The starting design was an 83-residue minibinder that laid its third and fourth helices against a putative Se/S carrier protein-like domain-containing protein from Eubacteriales.

Target sequence, possibly one domain of the protein: MSSSIYVITFNSTHHAIRFEKILKELNFVITTIPTPREISSSCGLSIKFEEKAFEDIKFNIKKFDIEYYGIFKVTKLNNGKKEILKLS

Starting binder: MTNLSDEELWRKMKEMVRRMPKKVRRRIRRVLSLLSRREIVEAFREQYGIVEEYNDPDNPGPQDYEFFLYLLKRKVEEKRAAQ

The two are predicted to dock like this:
């Protein structure tokens, strides 16, 4: 089981819901989740996506002019803490 | 998915709502009034299971409240689309 997830975070619920709808219509495998506490964004909604979709996700952010906070890889460490890596 | 009973989930949902800041709680309760208990428990079961993977479902914070509101609103939309 992978201990890492990939998430897109947002500055508002509106942007999160808009991109969620776009990605679902394009048949991306996504899950809307509560923003991990370790990420300091102003919106509590984030979209989890598969690592293999990262380039396609970035393409669609640009194509649809999606306003977002960041894209992160979140890894749960053996000590229960999380490692946050900002990818974009 | 959690193995908690519907009754236990209902109790946990009420406790979470009780602990919310007043402004957030008012928003949540307005949406709750549009749903049956069964629909609310279904939404909270999803909440609990997903939050368990990423945060702490027994110690929720503002992002978890926002997520619950999202799930409830989605349930309302599904209900209206089925009519």
């Amino acid at each position: 089981m992978s201990s890492s997830i990939y998430v897109i975070t947002f500055n508002s619920t509106h942007h999160a819901i808009r991109f969620e709808k776009i990605l679902k219509e394009l048949n991306f495998v996504i899950t809307t989740i509560p923003t991990p506490r370790e990420i300091s964004s102003s919106c509590g909604l984030s979209i989890k996506f598969e690592e293999k979709a990262f380039e396609d996700i970035k393409f669609n952010i640009k194509k649809f002019d999606i306003e977002y906070y960041g894209i992160f890889k979140v890894t749960k460490l053996n000590n229960g803490k999380k490692e946050i890596l900002k990818l974009s | 998915m959690t193995n908690l009973s519907d009754e236990e989930l209902w109790r946990k949902m009420k406790e979470m709502v009780r602990r919310m800041p007043k402004k957030v709680r008012r928003r949540i309760r307005r949406v709750l009034s549009l749903l049956s208990r069964r629909e609310i428990v279904e939404a909270f079961r999803e909440q609990y299971g997903i939050v368990e993977e990423y945060n702490d479902p027994d110690n929720p914070g503002p992002q978890d409240y926002e997520f619950f509101l999202y799930l409830l609103k989605r349930k309302v939309e599904e209900k209206r689309a089925a009519q």

All structures and effects described here were predicted by computation, and none was checked by experiment.

On the binder's third helix, Ile50 and Tyr54 covered target Ile33, a strand residue. On the fourth, Phe67 and Tyr70 met target Thr32 and Leu45. Binder Asn55, Asn59, Gln63 and Asp64 gathered around Arg37 in a target loop. Below, changed residues belong to the binder and their contact partners to the target. Each mutant was built on and compared with the parent, the best design up to that point.

The first mutant was Ile50Val + Tyr54Leu + Asp64Arg + Glu66Ala. Ile50 had touched Ile33, and Tyr54 had reached Ile5, Ile33, Lys48 and Lys82. Asp64 had formed a salt bridge with Arg37, and Glu66 a hydrogen bond with Thr13. The modelled interaction got weaker. Val50 and Leu54 both lay against Ile33 and Pro34, but the old residues' polar bonds were gone. Placing arginine near Arg37 may also have added repulsion.

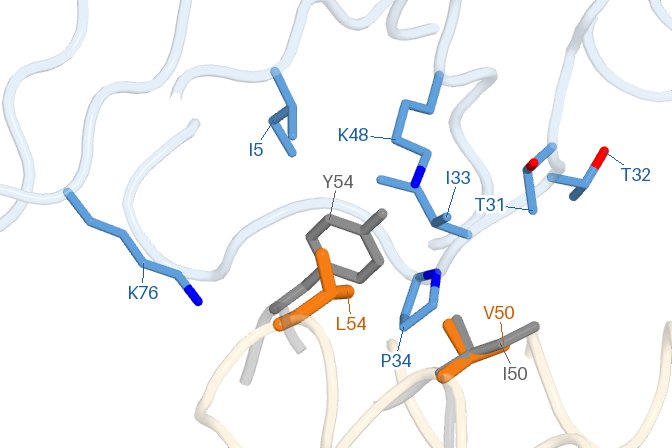
Tyr54Leu and Ile50Val near target Ile33, Pro34 and Lys48, with old side chains gray, new ones orange and target residues blue. These views use one predicted model apiece and draw its polar contacts as dashes; the text follows the consensus of the predictions, so the two can differ.

Ile50Leu + Tyr54Phe + Asn55Ser + Phe67Pro replaced three residues touching Ile33, along with Asn55, which had bonded to the Arg37 backbone. These changes were expected to reduce affinity greatly, and the binder could not be placed reliably. Proline may have distorted the fourth helix, though its effect was not isolated here.

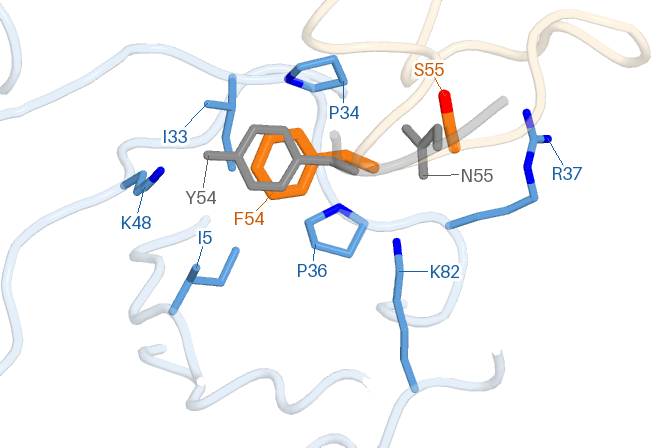
Tyr54Phe and Asn55Ser with target Ile33, Arg37 and Lys48.

Next came Asp56Trp + Glu66Met + Phe67Trp + Tyr70Phe. Asp56 had only grazed Arg37, Phe67 had covered Thr32 through Pro34, and Glu66 and Tyr70 had hydrogen-bonded to Thr13 and Glu20, respectively. The modelled interaction became much weaker, with no dependable binding arrangement. Crowding at position 67 and the loss of two polar groups were plausible causes.

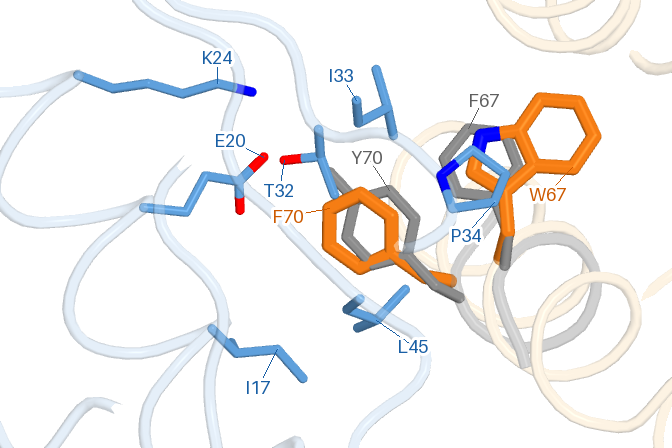
Phe67Trp and Tyr70Phe with target Glu20, Thr32, Pro34 and Leu45.

Ile50Gly + Tyr54Asp + Asn59Gln + Phe67Val altered the three side chains around Ile33 and a loop residue whose backbone had bonded to Arg37. A large reduction in affinity was predicted, and the binder's position became uncertain. The mutant probably had too little nonpolar surface left to cover the strand.

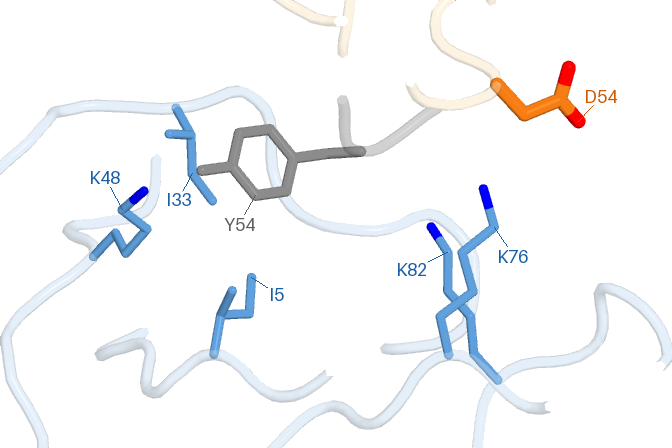
Tyr54Asp, overlaid on the parent's pose, with target Ile5, Ile33 and Lys48.

Pro57Ala changed a residue in the loop between the two interface helices that had made no lasting target contact. It was expected to enhance affinity, and this mutant became the parent. Alanine had no stable partner either, so contacts did not explain the gain. A less constrained loop may have let the helices settle better.

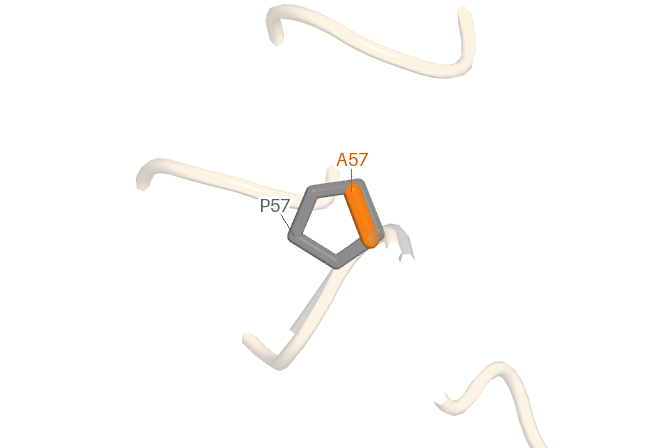
Pro57Ala, with no target residue near enough to draw.

Tyr70Gln replaced a ring that had rested on Glu20, Thr32 and Leu45 while hydrogen-bonding to Glu20. The modelled interaction weakened sharply. Glutamine touched Thr13 and Leu45 but lost Glu20 and Thr32, suggesting that a smaller polar side chain could not span this site.

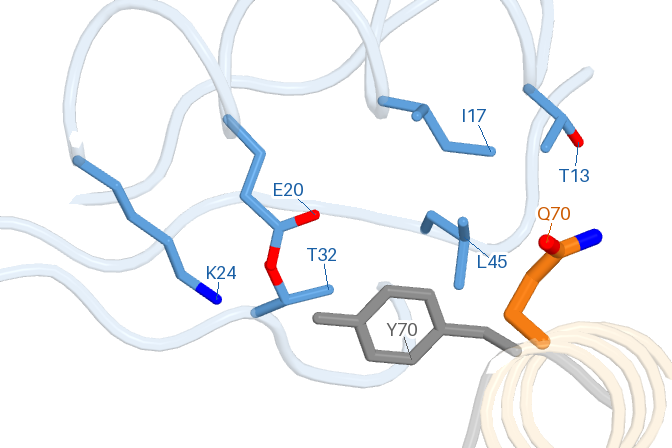
Tyr70Gln with target Thr13, Glu20, Thr32 and Leu45.

Phe67Pro was then tried alone, where the phenyl ring had nestled against Thr32, Ile33, Pro34 and Leu45. Predicted affinity fell steeply, and no reliable complex emerged. Proline both removes the ring and lacks the backbone NH that a helix uses, so either loss could have been responsible.

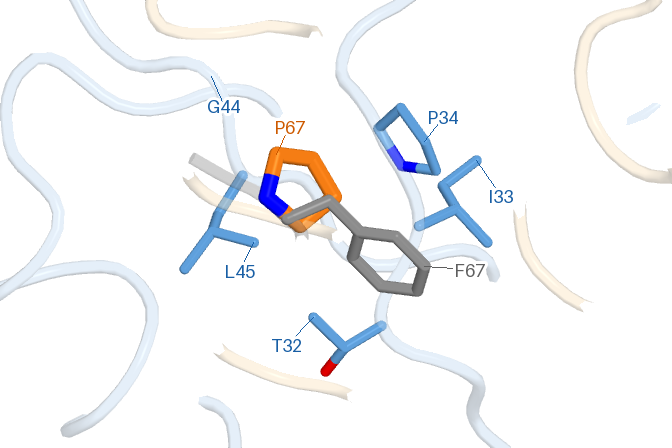
Phe67Pro with target Thr32, Ile33, Pro34 and Leu45.

In Asn55Met + Pro60Tyr + Gly61Gln + Glu66Ser, the two loop positions had been only marginally in contact with Arg37. Asn55 had bonded to the backbone of Thr35 and Arg37, and Glu66 to Thr13 and the Gly44 backbone. The modelled interaction was far weaker. Met55 and Gln61 leaned on Arg37, and binder Gln63 gained a bond to Thr35, but these apparently did not make up for the hydrogen bonds lost at 55 and 66.

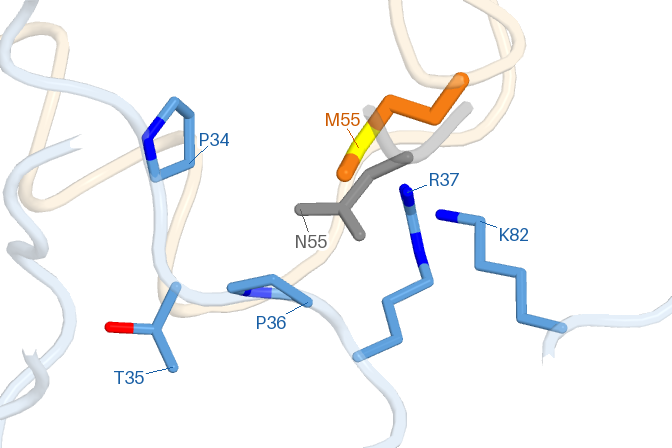
Asn55Met with target Thr35, Pro36 and Arg37.

Glu53Val + Gly61Gln + Asp64Glu + Glu66Gly involved glancing contacts with Lys76 and Arg37, the Arg37 salt bridge, and the bonds to Thr13 and Gly44. The combination was expected to reduce affinity substantially. Glu64 kept the salt bridge, but Gly66 only brushed Leu45, and binder Asn55 lost its bonds to the target backbone. Glycine may also have loosened the fourth helix.

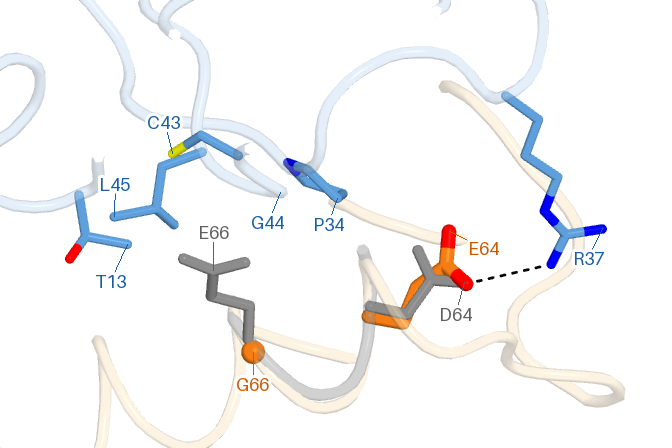
Asp64Glu and Glu66Gly with target Thr13, Arg37 and Gly44.

Ser33Arg lay on the binder's second helix, where serine had no persistent target partner. Predicted affinity was essentially unchanged, and the parent was kept. Arginine found no partner either, consistent with a position outside the interface.

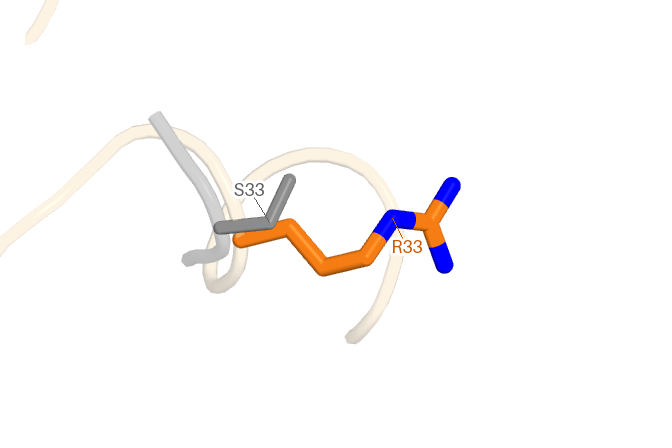
Ser33Arg on the binder, with no target residue within drawing range.

Gly61Asp added a negative charge to a loop position that had skimmed Arg37. The modelled interaction got weaker, even though Asp61 formed a salt bridge with that arginine. Binder Gln63 lost its own Arg37 contact, and the loop may have needed glycine's backbone freedom more than another charge pair.

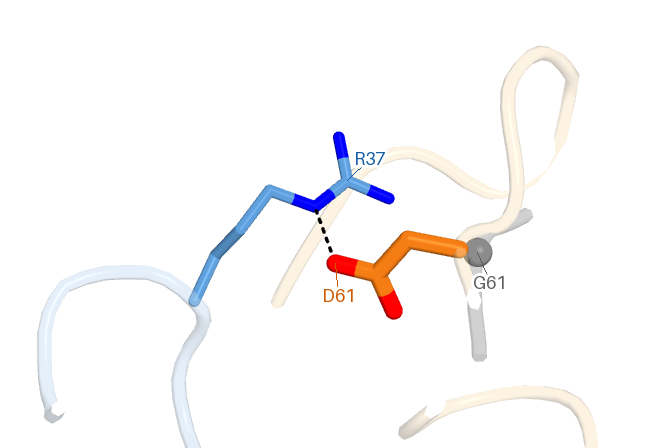
Gly61Asp with target Arg37.

Tyr54Gln exchanged the ring that had lain across Ile5, Ile33 and Lys48 and hydrogen-bonded to that lysine. It was expected to reduce affinity severely. Only the bond from its backbone to Lys82 survived, and neighbouring binder Asn55 lost its bonds to Thr35 and Arg37. The tyrosine therefore seemed both to cover the strands and to position its neighbour.

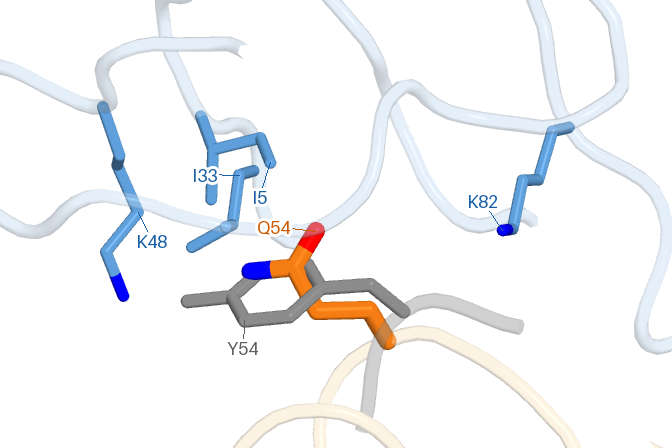
Tyr54Gln with target Ile5, Ile33, Lys48 and Lys82.

Glu66Phe put a ring in place of the carboxylate that had bonded to Thr13 and the Gly44 backbone. The result was a weaker modelled interaction. Phenylalanine scarcely reached Leu45 and could make neither bond, so this spot appeared to suit a hydrogen-bond acceptor better than nonpolar bulk.

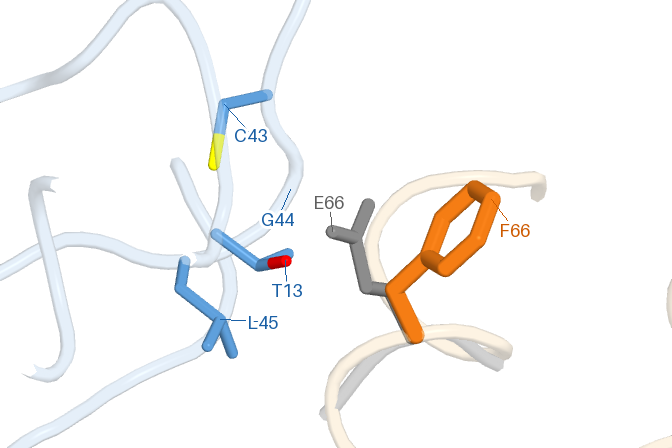
Glu66Phe with target Thr13, Gly44 and Leu45.

Tyr70Arg returned to the residue spanning Glu20, Thr32 and Leu45. Expected affinity dropped a long way. Arginine formed a salt bridge with Glu20 and still touched Leu45, but it lost Thr32. As with glutamine, the likely deficit was the broad, rigid ring, for which complementary charge seemed a poor substitute.

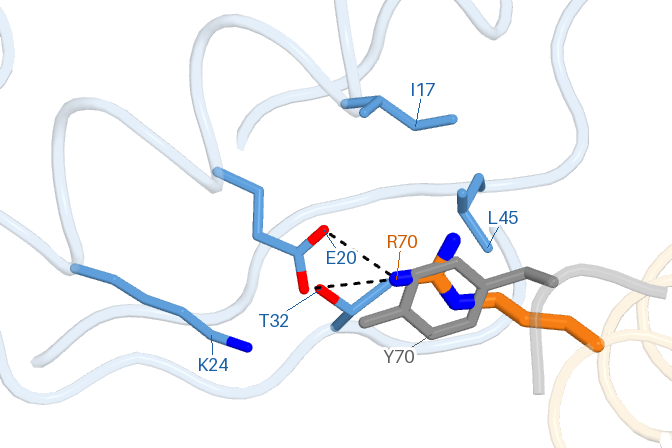
Tyr70Arg with target Glu20, Thr32 and Leu45.

Tyr54Glu + Gly61Glu + Gln63His + Tyr70Glu changed the tyrosines bonded to Lys48 and Glu20, the glycine near Arg37, and a glutamine lying against Thr35, Arg37 and Gly44. The modelled interaction got much weaker. Glu54 paired with Lys48, His63 bonded to the backbone of Thr35 and Ser41, and binder Arg74 paired with Glu20. However, Glu54 missed Ile5 and Glu70 kept only Leu45, so lost aromatic packing probably outweighed the new polar contacts.

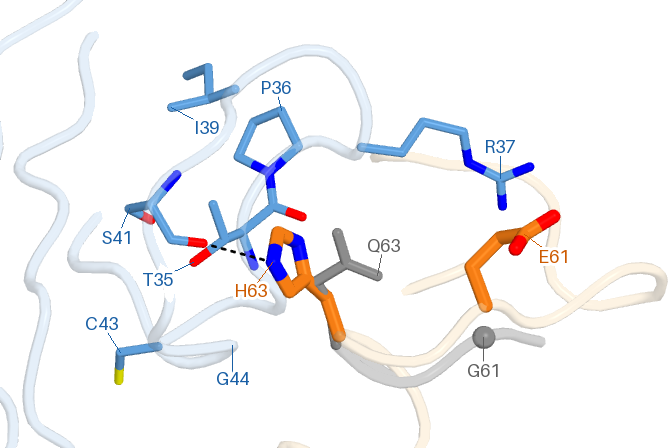
Gln63His and Gly61Glu with target Thr35, Arg37, Ser41 and Gly44.

Glu53Gly + Tyr54Glu + Asn55Ala + Phe67Leu replaced a residue at the fringe of Lys76, both rings on Ile33, and the asparagine holding Thr35 and Arg37. These changes were expected to cut affinity heavily. Leu67 retained Thr32, Pro34 and Leu45, but neither it nor Glu54 reached Ile33, and Ala55 had no lasting contact. New links, including Glu54 to Lys82 and binder Asp56 to Arg37, apparently could not compensate.

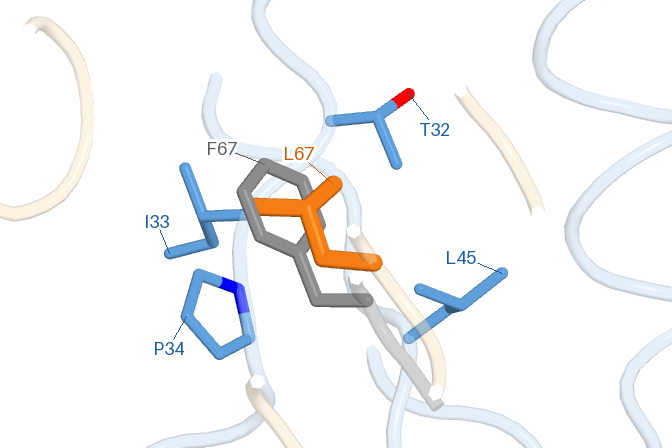
Phe67Leu with target Thr32, Ile33, Pro34 and Leu45.

In Met1Pro + Ile50Phe + Asp58Glu + Leu69His, only Ile50 had been in steady contact, with Ile33 and Pro34. The modelled interaction got stronger, and all four changes passed into the new parent. Phe50 kept both partners and extended to Thr31, while binder Val51 and Tyr54 picked up Pro34 and Asn55 picked up Pro36. Fuller coverage of the strand was a plausible reason, although no change was tested separately.

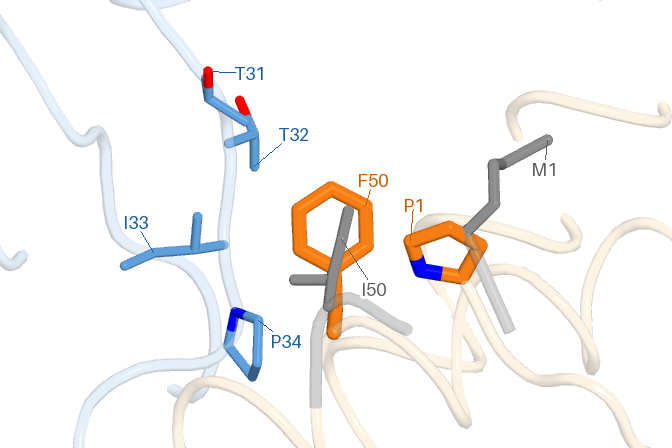
Ile50Phe and Met1Pro, with target Thr31, Ile33 and Pro34.

Gly61Trp + Gln63Trp + Asp64Leu + Phe67Gln altered the glycine beside Arg37, a glutamine now bonded to the backbone of Ile39 and Ser42, the Arg37 salt bridge, and the ring between Ile33 and Leu45. Predicted affinity was greatly reduced, leaving no trustworthy placement to inspect. Bulky additions near the target loop and a polar group on the hydrophobic patch could both have contributed.

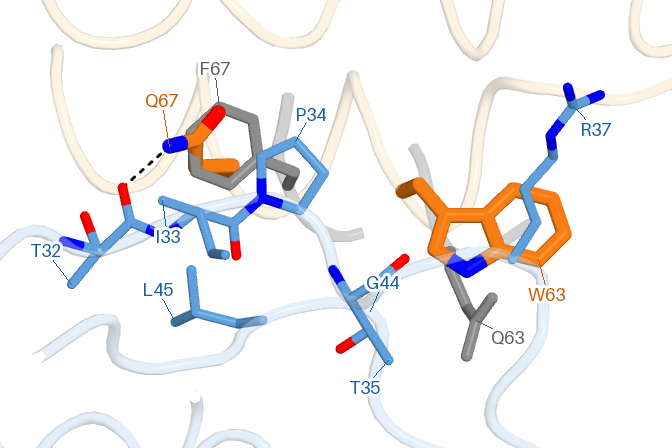
Phe67Gln and Gln63Trp with target Ile33, Thr35, Arg37 and Leu45.

The best design overall carried Met1Pro + Ile50Phe + Pro57Ala + Asp58Glu + Leu69His. Its interface was predicted with confidence, and its modelled interaction was far stronger than that of the starting design.

Final binder: PTNLSDEELWRKMKEMVRRMPKKVRRRIRRVLSLLSRREIVEAFREQYGFVEEYNDAENPGPQDYEFFHYLLKRKVEEKRAAQ

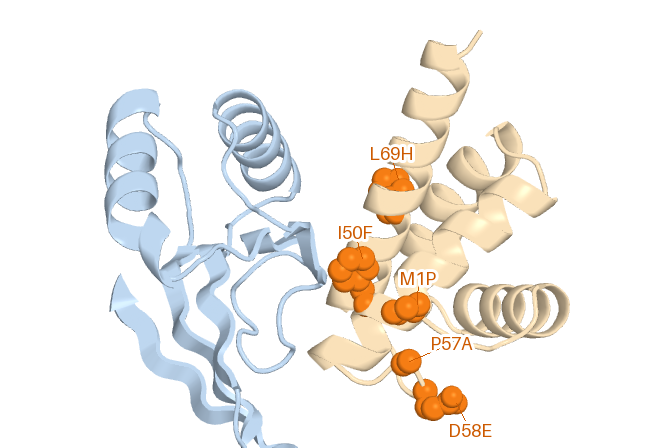
The final complex, with the target pale blue, the binder pale orange and side chains that differ from the start as orange spheres.

The predictions favored an aromatic core on the binder: Tyr54 across target Ile5, Ile33 and Pro34 with a bond to Lys48, Phe67 against Thr32 through Pro34 and Leu45, and Tyr70 against Ile17, Thr32 and Leu45 with a bond to Glu20. Phenylalanine at binder position 50 may usefully extend that core, and alanine was preferred to proline at 57. Around it, the favored designs kept polar side chains, with binder Asn55, Gln63 and Glu66 bonding to the backbone of the target loop and Asp64 pairing with target Arg37. The models argued against trading the rings for polar or charged residues, even when a salt bridge resulted, and against proline at 67, phenylalanine at 66 or aspartate in place of Gly61.